Biochemist: The target is an HTH arsR-type domain-containing protein from Alphaproteobacteria.

Target sequence: MTEPTAARVFQALADSTRRDMVERLTDHALSVSALAAPYDMSLTAVGQHLAILEAAELVVTQKTGRVRTCALTRSGFDILEGWLKARRSRWEQHLDRLGEILDDDHTF

Starting nanobody, numbered sequentially along the chain: QVQLVESGGALVQPGGSLRLSCAASGFTFDEYVLRWYRQAPGKEREWVAGMDSSGTYTSYEDSVKGRFTISRDDARNTVYLQMNSLKPEDTAVYYCNVASDEQYWGQGTQVTVSS

Structural biologist: All structures and binding effects here are computed by a model rather than measured.

Biochemist: Imagine the starting binder with R35N, Y57N and E102T. How does its affinity compare?

Structural biologist: Far lower, the model predicts, with no reliable placement on the target. Binder R35, in CDR1, originally hydrogen-bonds to the backbone of target A36, A37, Y39 and M41, and asparagine is probably too short to substitute. But Y57 in CDR2 also rests against target L30 and A34, and E102 in CDR3 grazes target S42, so no single swap takes the blame.

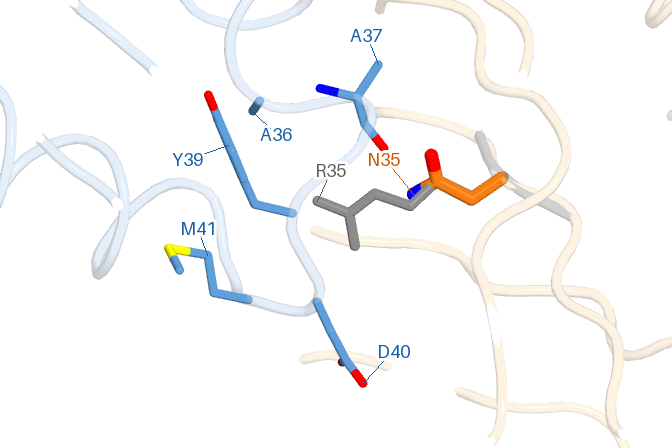
R35N overlaid on the earlier pose near target A36, A37, Y39 and M41, with the old side chain gray, the new one orange and target residues blue. The close-ups each come from a single predicted structure, whose polar contacts are dashed; the text counts only contacts that most of the models share.

Biochemist: Rate R35Y alone: helps, hurts or neutral?

Structural biologist: It hurts the predicted binding badly, and the pose becomes uncertain. Arginine's guanidinium can donate hydrogen bonds to several backbone carbonyls at once, as found where a helix ends. Tyrosine's hydroxyl presumably cannot reproduce that network.

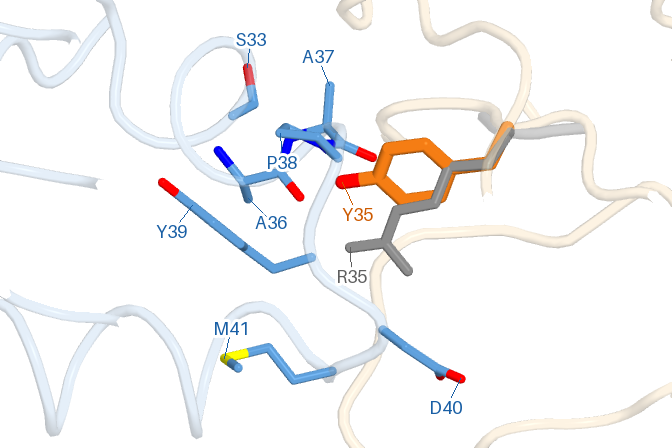
R35Y overlaid on the earlier pose, beside target A36, A37, Y39 and M41.

Biochemist: What's R35W likely to do to binding?

Structural biologist: Likely diminish it greatly, again without a trustworthy pose. Tryptophan offers bulk and a ring NH, but is rigid and uncharged. I infer that this stretch of target backbone needs arginine's reach and spread of donors.

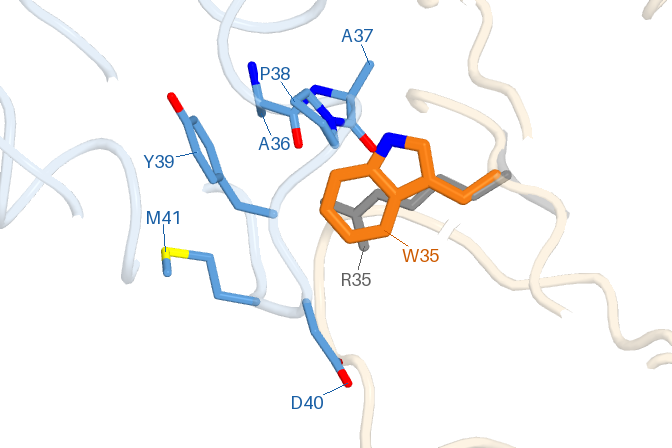
R35W overlaid on the earlier pose, beside target A36 through M41.

Biochemist: Would V33M, D52H and D101L together tighten or loosen the grip?

Structural biologist: Loosen it sharply, by prediction. Before the swaps, binder V33 sits against target S33, A37 and L43, binder D52 against target S33 and A34, and binder D101 hydrogen-bonds to target S42 and T44. Larger residues might crowd the helix, and leucine lacks a polar side chain, but without a dependable pose I can't separate these possibilities.

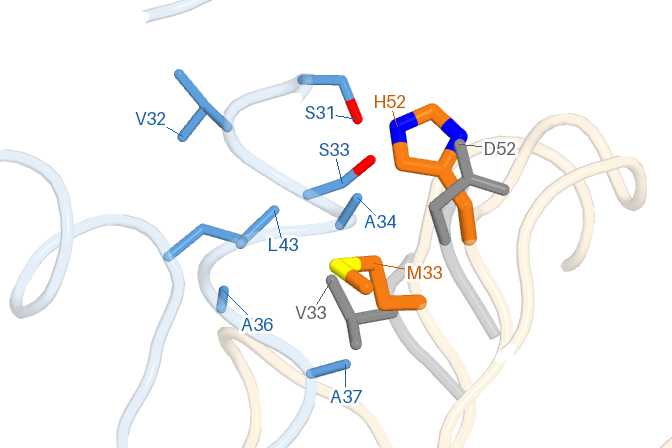
V33M and D52H overlaid on the earlier pose, near target S33, A34, A37 and L43.

Biochemist: How would you categorise S53D with Q103R?

Structural biologist: Strongly affinity-reducing in the model, which cannot settle on a complex. Binder S53 normally hydrogen-bonds to target S33, while binder Q103 hydrogen-bonds to target D40 and lies along M41 and S42. Arginine near an aspartate sounds attractive, but it may not fit. Alternatively, the new D53 may clash electrostatically with its binder neighbour D52.

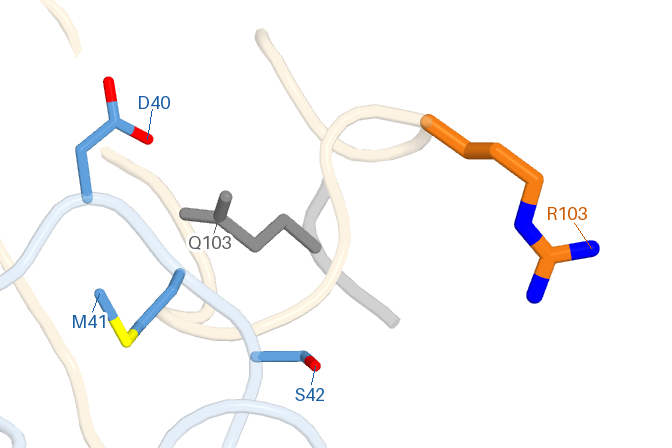
Q103R overlaid on the earlier pose, beside target D40, M41 and S42.

Biochemist: In what direction, if any, would Y57V with Q103I move binding?

Structural biologist: It stays about put in the prediction. Valine keeps contact with target A34 but loses L30. Isoleucine still covers target M41 and S42 without the hydrogen bond to D40, and binder D101 loses its backbone bond to target S42. Those lost contacts seem dispensable here. The starting design remains the running best.

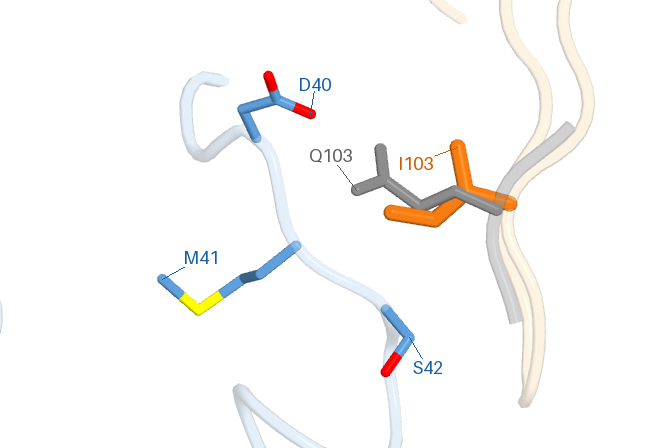
Q103I beside target D40, M41 and S42.

Biochemist: Picture a version differing only by E102K. How does its affinity compare?

Structural biologist: Predicted affinity is higher, and this becomes the running best. Both glutamate and lysine merely brush target S42, so contacts don't explain the gain. Reversing a charge in an acidic CDR3 might ease repulsion near target D40, but that is conjecture.

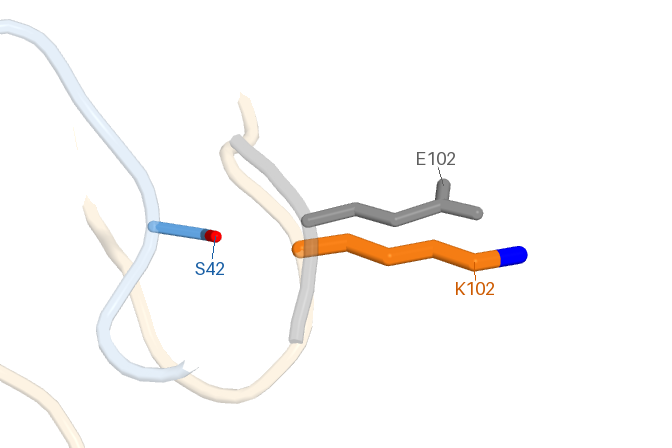
E102K beside target S42.

Biochemist: With K102 carried forward, does S100F help or hurt?

Structural biologist: It's predicted to be neutral, so S100 stays. The backbone hydrogen bond between this CDR3 position and target L43 survives. The ring adds contact with that leucine, while binder Q103 loses contact with target S42, so gain and loss may cancel.

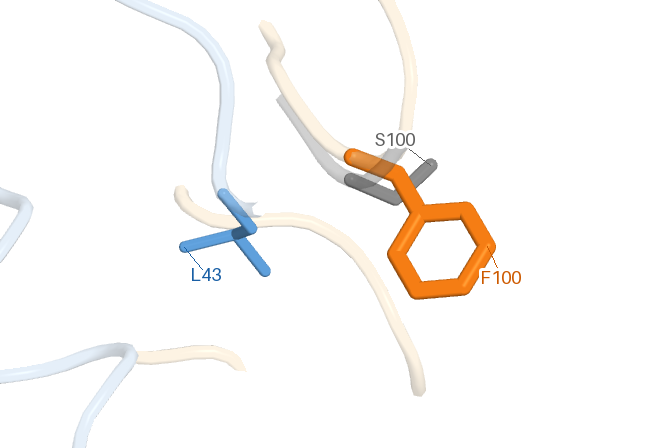
S100F beside target L43.

Biochemist: What's D52A likely to do?

Structural biologist: Likely weaken binding severely, leaving no credible pose. Binder D52 lies against target S33 and A34, and alanine removes its carboxylate. Perhaps CDR2 needs that charge or polarity in the vicinity, though the original contacts don't establish why.

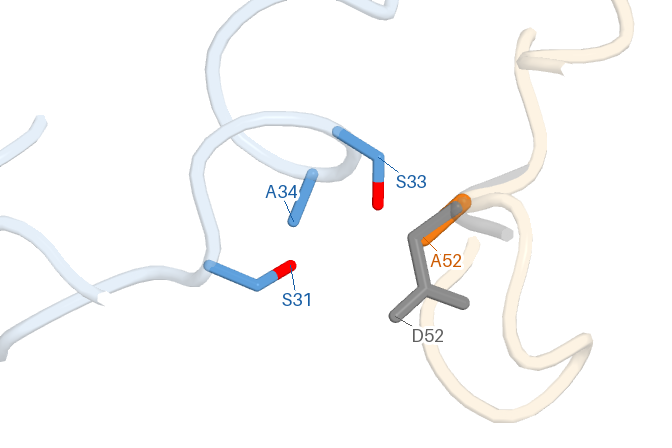
D52A near target S31, S33 and A34.

Biochemist: Would D101V tighten or loosen the grip?

Structural biologist: Loosen it considerably, the model suggests. The binder's aspartate hydrogen-bonds to target T44, whereas valine only skims target S42 and T44. That apparently trades a useful polar interaction for very little hydrophobic contact.

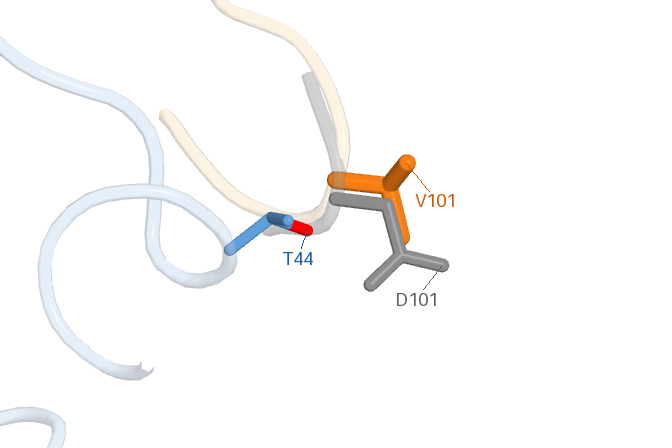
D101V beside target T44.

Biochemist: Is S59Y affinity-enhancing, reducing or neutral?

Structural biologist: Markedly affinity-reducing, as computed. This CDR2 serine hardly reaches target A37. Tyrosine settles against target A34 and A37, and binder V33 gains contact with target A36, but binder Y57 loses target L30 and A34. The new ring seems to displace its neighbour, although the mild outcome of round six suggests that isn't the whole explanation.

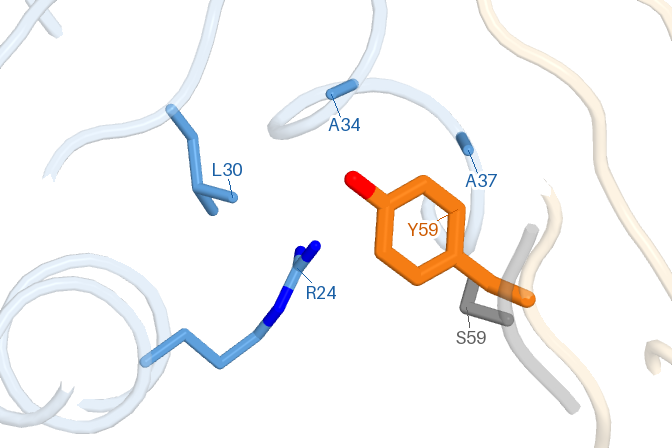
S59Y near target R24, L30, A34 and A37.

Biochemist: Which way would D52A, S53D and T56S together move binding?

Structural biologist: Upward in the prediction, and the new running best keeps them all. Binder A52 still sits against target S33 and A34. D53 gives up serine's hydrogen bonds to target S33, and binder position 56 has no lasting target contact either way. Binder Y57 gains a hydrogen bond to target R24, while binder W105 loses contact with target D40.

D52A alone was strongly disfavored, so context matters. Shifting the acid along by one position may preserve a useful charge, though I can't exclude a role for T56S.

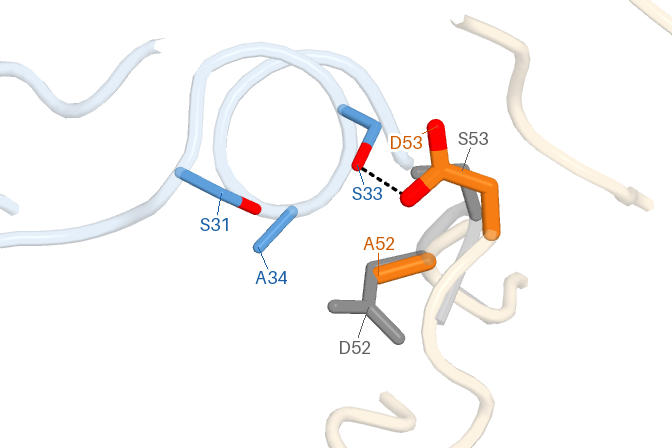
D52A and S53D beside target S31, S33 and A34.

Biochemist: Suppose that design takes D30A, E31L and A52N. How does affinity compare?

Structural biologist: It's predicted to be far lower, with no convincing pose. In the running best, CDR1 residues D30 and E31 form salt bridges with target R66 and R68, respectively. Alanine and leucine cannot, which plausibly contributes. Asparagine could also fit poorly where binder A52 meets target S33 and A34.

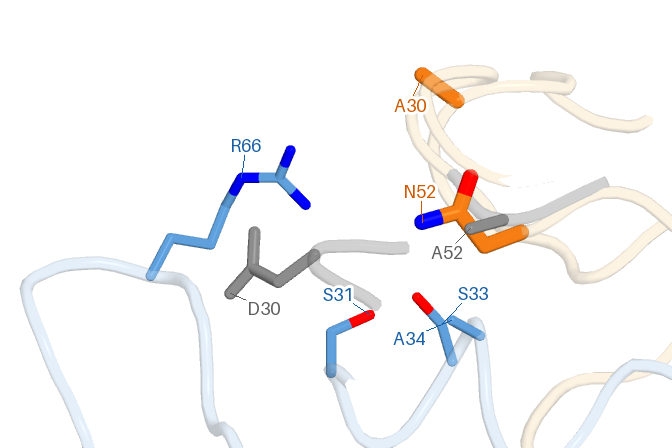
A52N and D30A with target S31, S33, A34 and R66.

Biochemist: Rate S54E: helps, hurts or neutral?

Structural biologist: Neutral in the model, so it isn't kept this round. The CDR2 serine has no persistent target contact, and glutamate reaches out to hydrogen-bond with target S31. Such a bond may barely repay the cost of taking a carboxylate out of water.

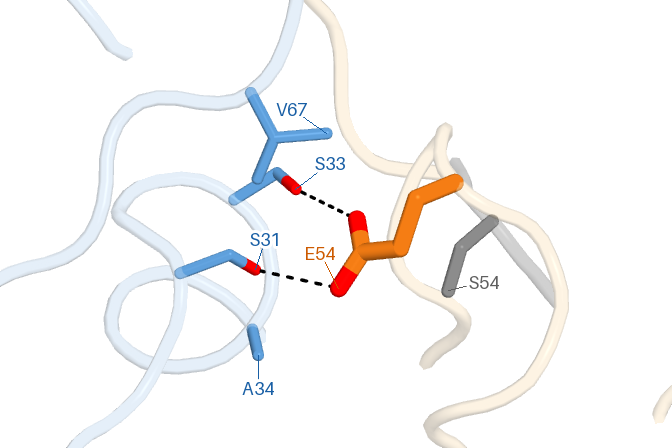
S54E near target S31, S33, A34 and V67.

Biochemist: What are E31T and S100G likely to do?

Structural biologist: Likely diminish binding. Threonine loses the salt bridge to target R68 and only grazes target L43. Glycine keeps the backbone bond to L43, and binder W105 regains contact with target D40. I suspect the missing salt bridge, although glycine could also make CDR3 floppier.

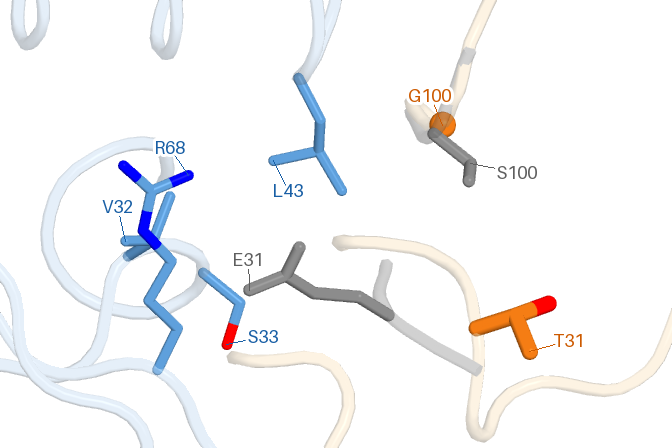
E31T and S100G with target V32, S33, L43 and R68.

Biochemist: Would F29A with S54E tighten or loosen the grip?

Structural biologist: Tighten it, by prediction, and both enter the running best. Neither binder position holds a steady target contact before or after, so the gain has no direct contact explanation. Since S54E alone was neutral, F29A appears to matter, by itself or in combination. Removing the ring might let CDR1 present its acids differently.

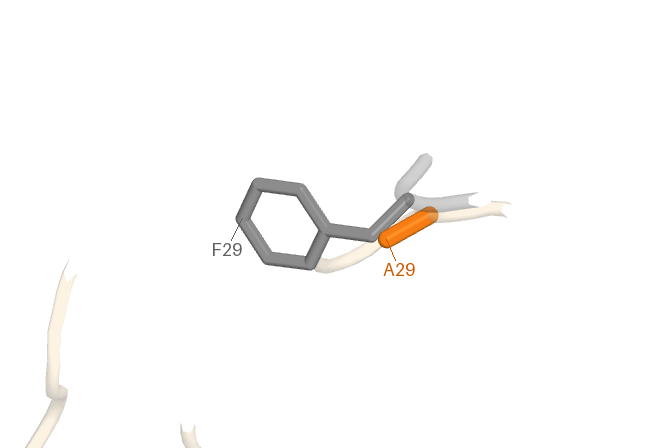
F29A, with no target residue close enough to be drawn.

Biochemist: Categorise Y57L with S100T.

Structural biologist: Affinity-reducing, as modelled. Leucine keeps contact with target A34 but loses L30 and tyrosine's hydrogen bond to target R24. Threonine preserves the backbone bond to target L43. Binder D53, E54 and D101 gain contacts with target S33, V67 and S42, respectively, but binder D30 loses its salt bridge to target R66 and binder E31 leaves target V67. Valine at 57 was tolerated before the R24 bond appeared, so tyrosine may matter more now, though neither swap is isolated.

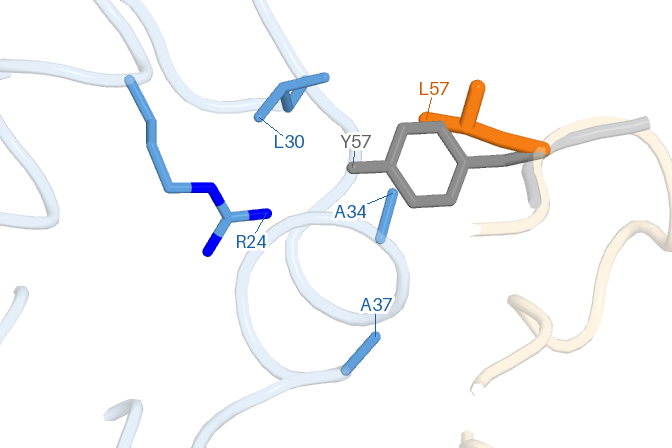
Y57L near target R24, L30, A34 and A37.

Biochemist: In what direction would R35Y, D53E and Q103S move binding?

Structural biologist: Steeply downward in the prediction, with the placement unresolved. The swaps put at risk binder R35's bonds to the target backbone, D53's current hydrogen bond to target S31, and Q103's to target D40. R35Y alone was very damaging earlier, so it could suffice here.

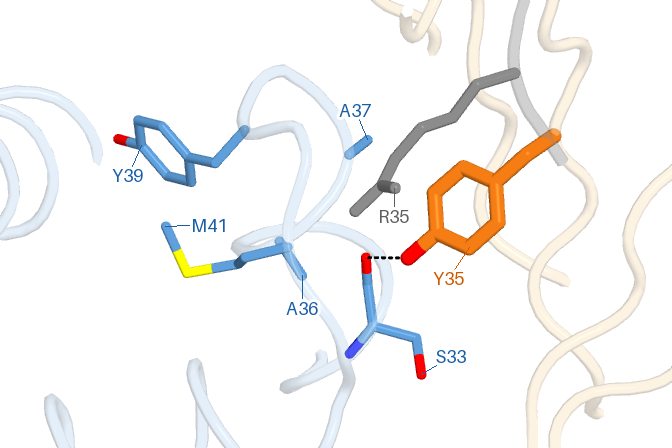
R35Y near target S33, A36, A37, Y39 and M41.

Biochemist: Imagine the running best with only E31W changed. How does it compare?

Structural biologist: Lower predicted affinity. The binder's glutamate lies against target V67 and R68, bonding to R68's backbone and pairing with its charge. Tryptophan makes no sustained contact. Binder V33 gains contact with target S33 and L43, but binder D30 loses close contact with target R66, and binder Y32 loses its backbone bond to target S33. This supports a preference for an acid opposite target R68.

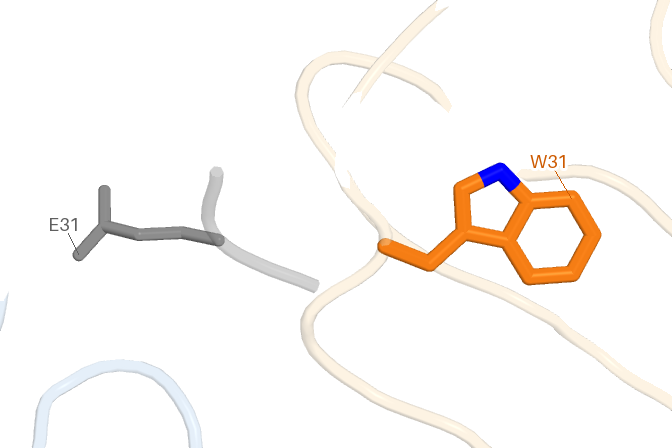
E31W with the old binder overlaid on the new pose, and no target residue close enough to be drawn.

Biochemist: Which design is best overall?

Structural biologist: The one from round sixteen, carrying F29A, D52A, S53D, S54E, T56S and E102K. It is predicted to bind far better than the start, with a confidently modelled interface.

Final sequence: QVQLVESGGALVQPGGSLRLSCAASGFTADEYVLRWYRQAPGKEREWVAGMADEGSYTSYEDSVKGRFTISRDDARNTVYLQMNSLKPEDTAVYYCNVASDKQYWGQGTQVTVSS

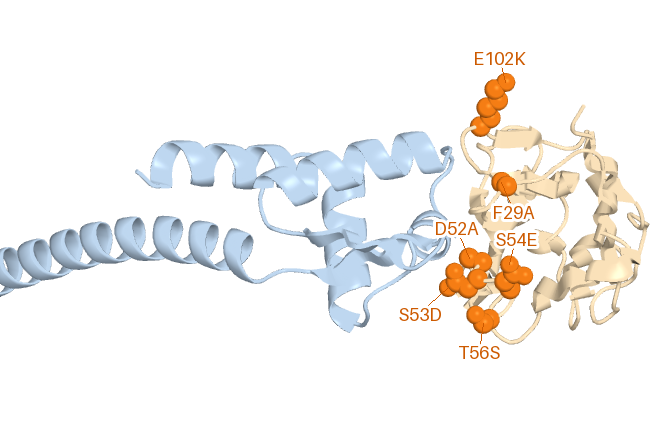
The final complex, with the target pale blue, the binder pale orange and side chains that differ from the start as orange spheres.

Biochemist: So what does this target want from a binder?

Structural biologist: The predictions favor arginine at binder position 35, bonding to the backbone of target A36, A37, Y39 and M41. Around it, the binder's framework residues Y37, R45 and W47, never varied here, engage target A37 through D40.

They also favor acids in CDR1, especially E31 facing target R68, and probably D30 facing target R66. In CDR2, the preferred arrangement has a small A52 against target S33 and A34, an acidic D53 beside target S31, and Y57 reaching target R24 and L30. In CDR3, position 100 bonds to target L43 through its backbone and tolerates a larger side chain. Aspartate is preferred over valine at binder position 101, and lysine over glutamate at 102.

The predictions argue against replacing binder R35, removing the acid at 31, putting tyrosine at 59, or making D52A without accompanying CDR2 swaps. Extra contacts alone don't reliably improve predicted binding, and positions that scarcely meet the target can still matter.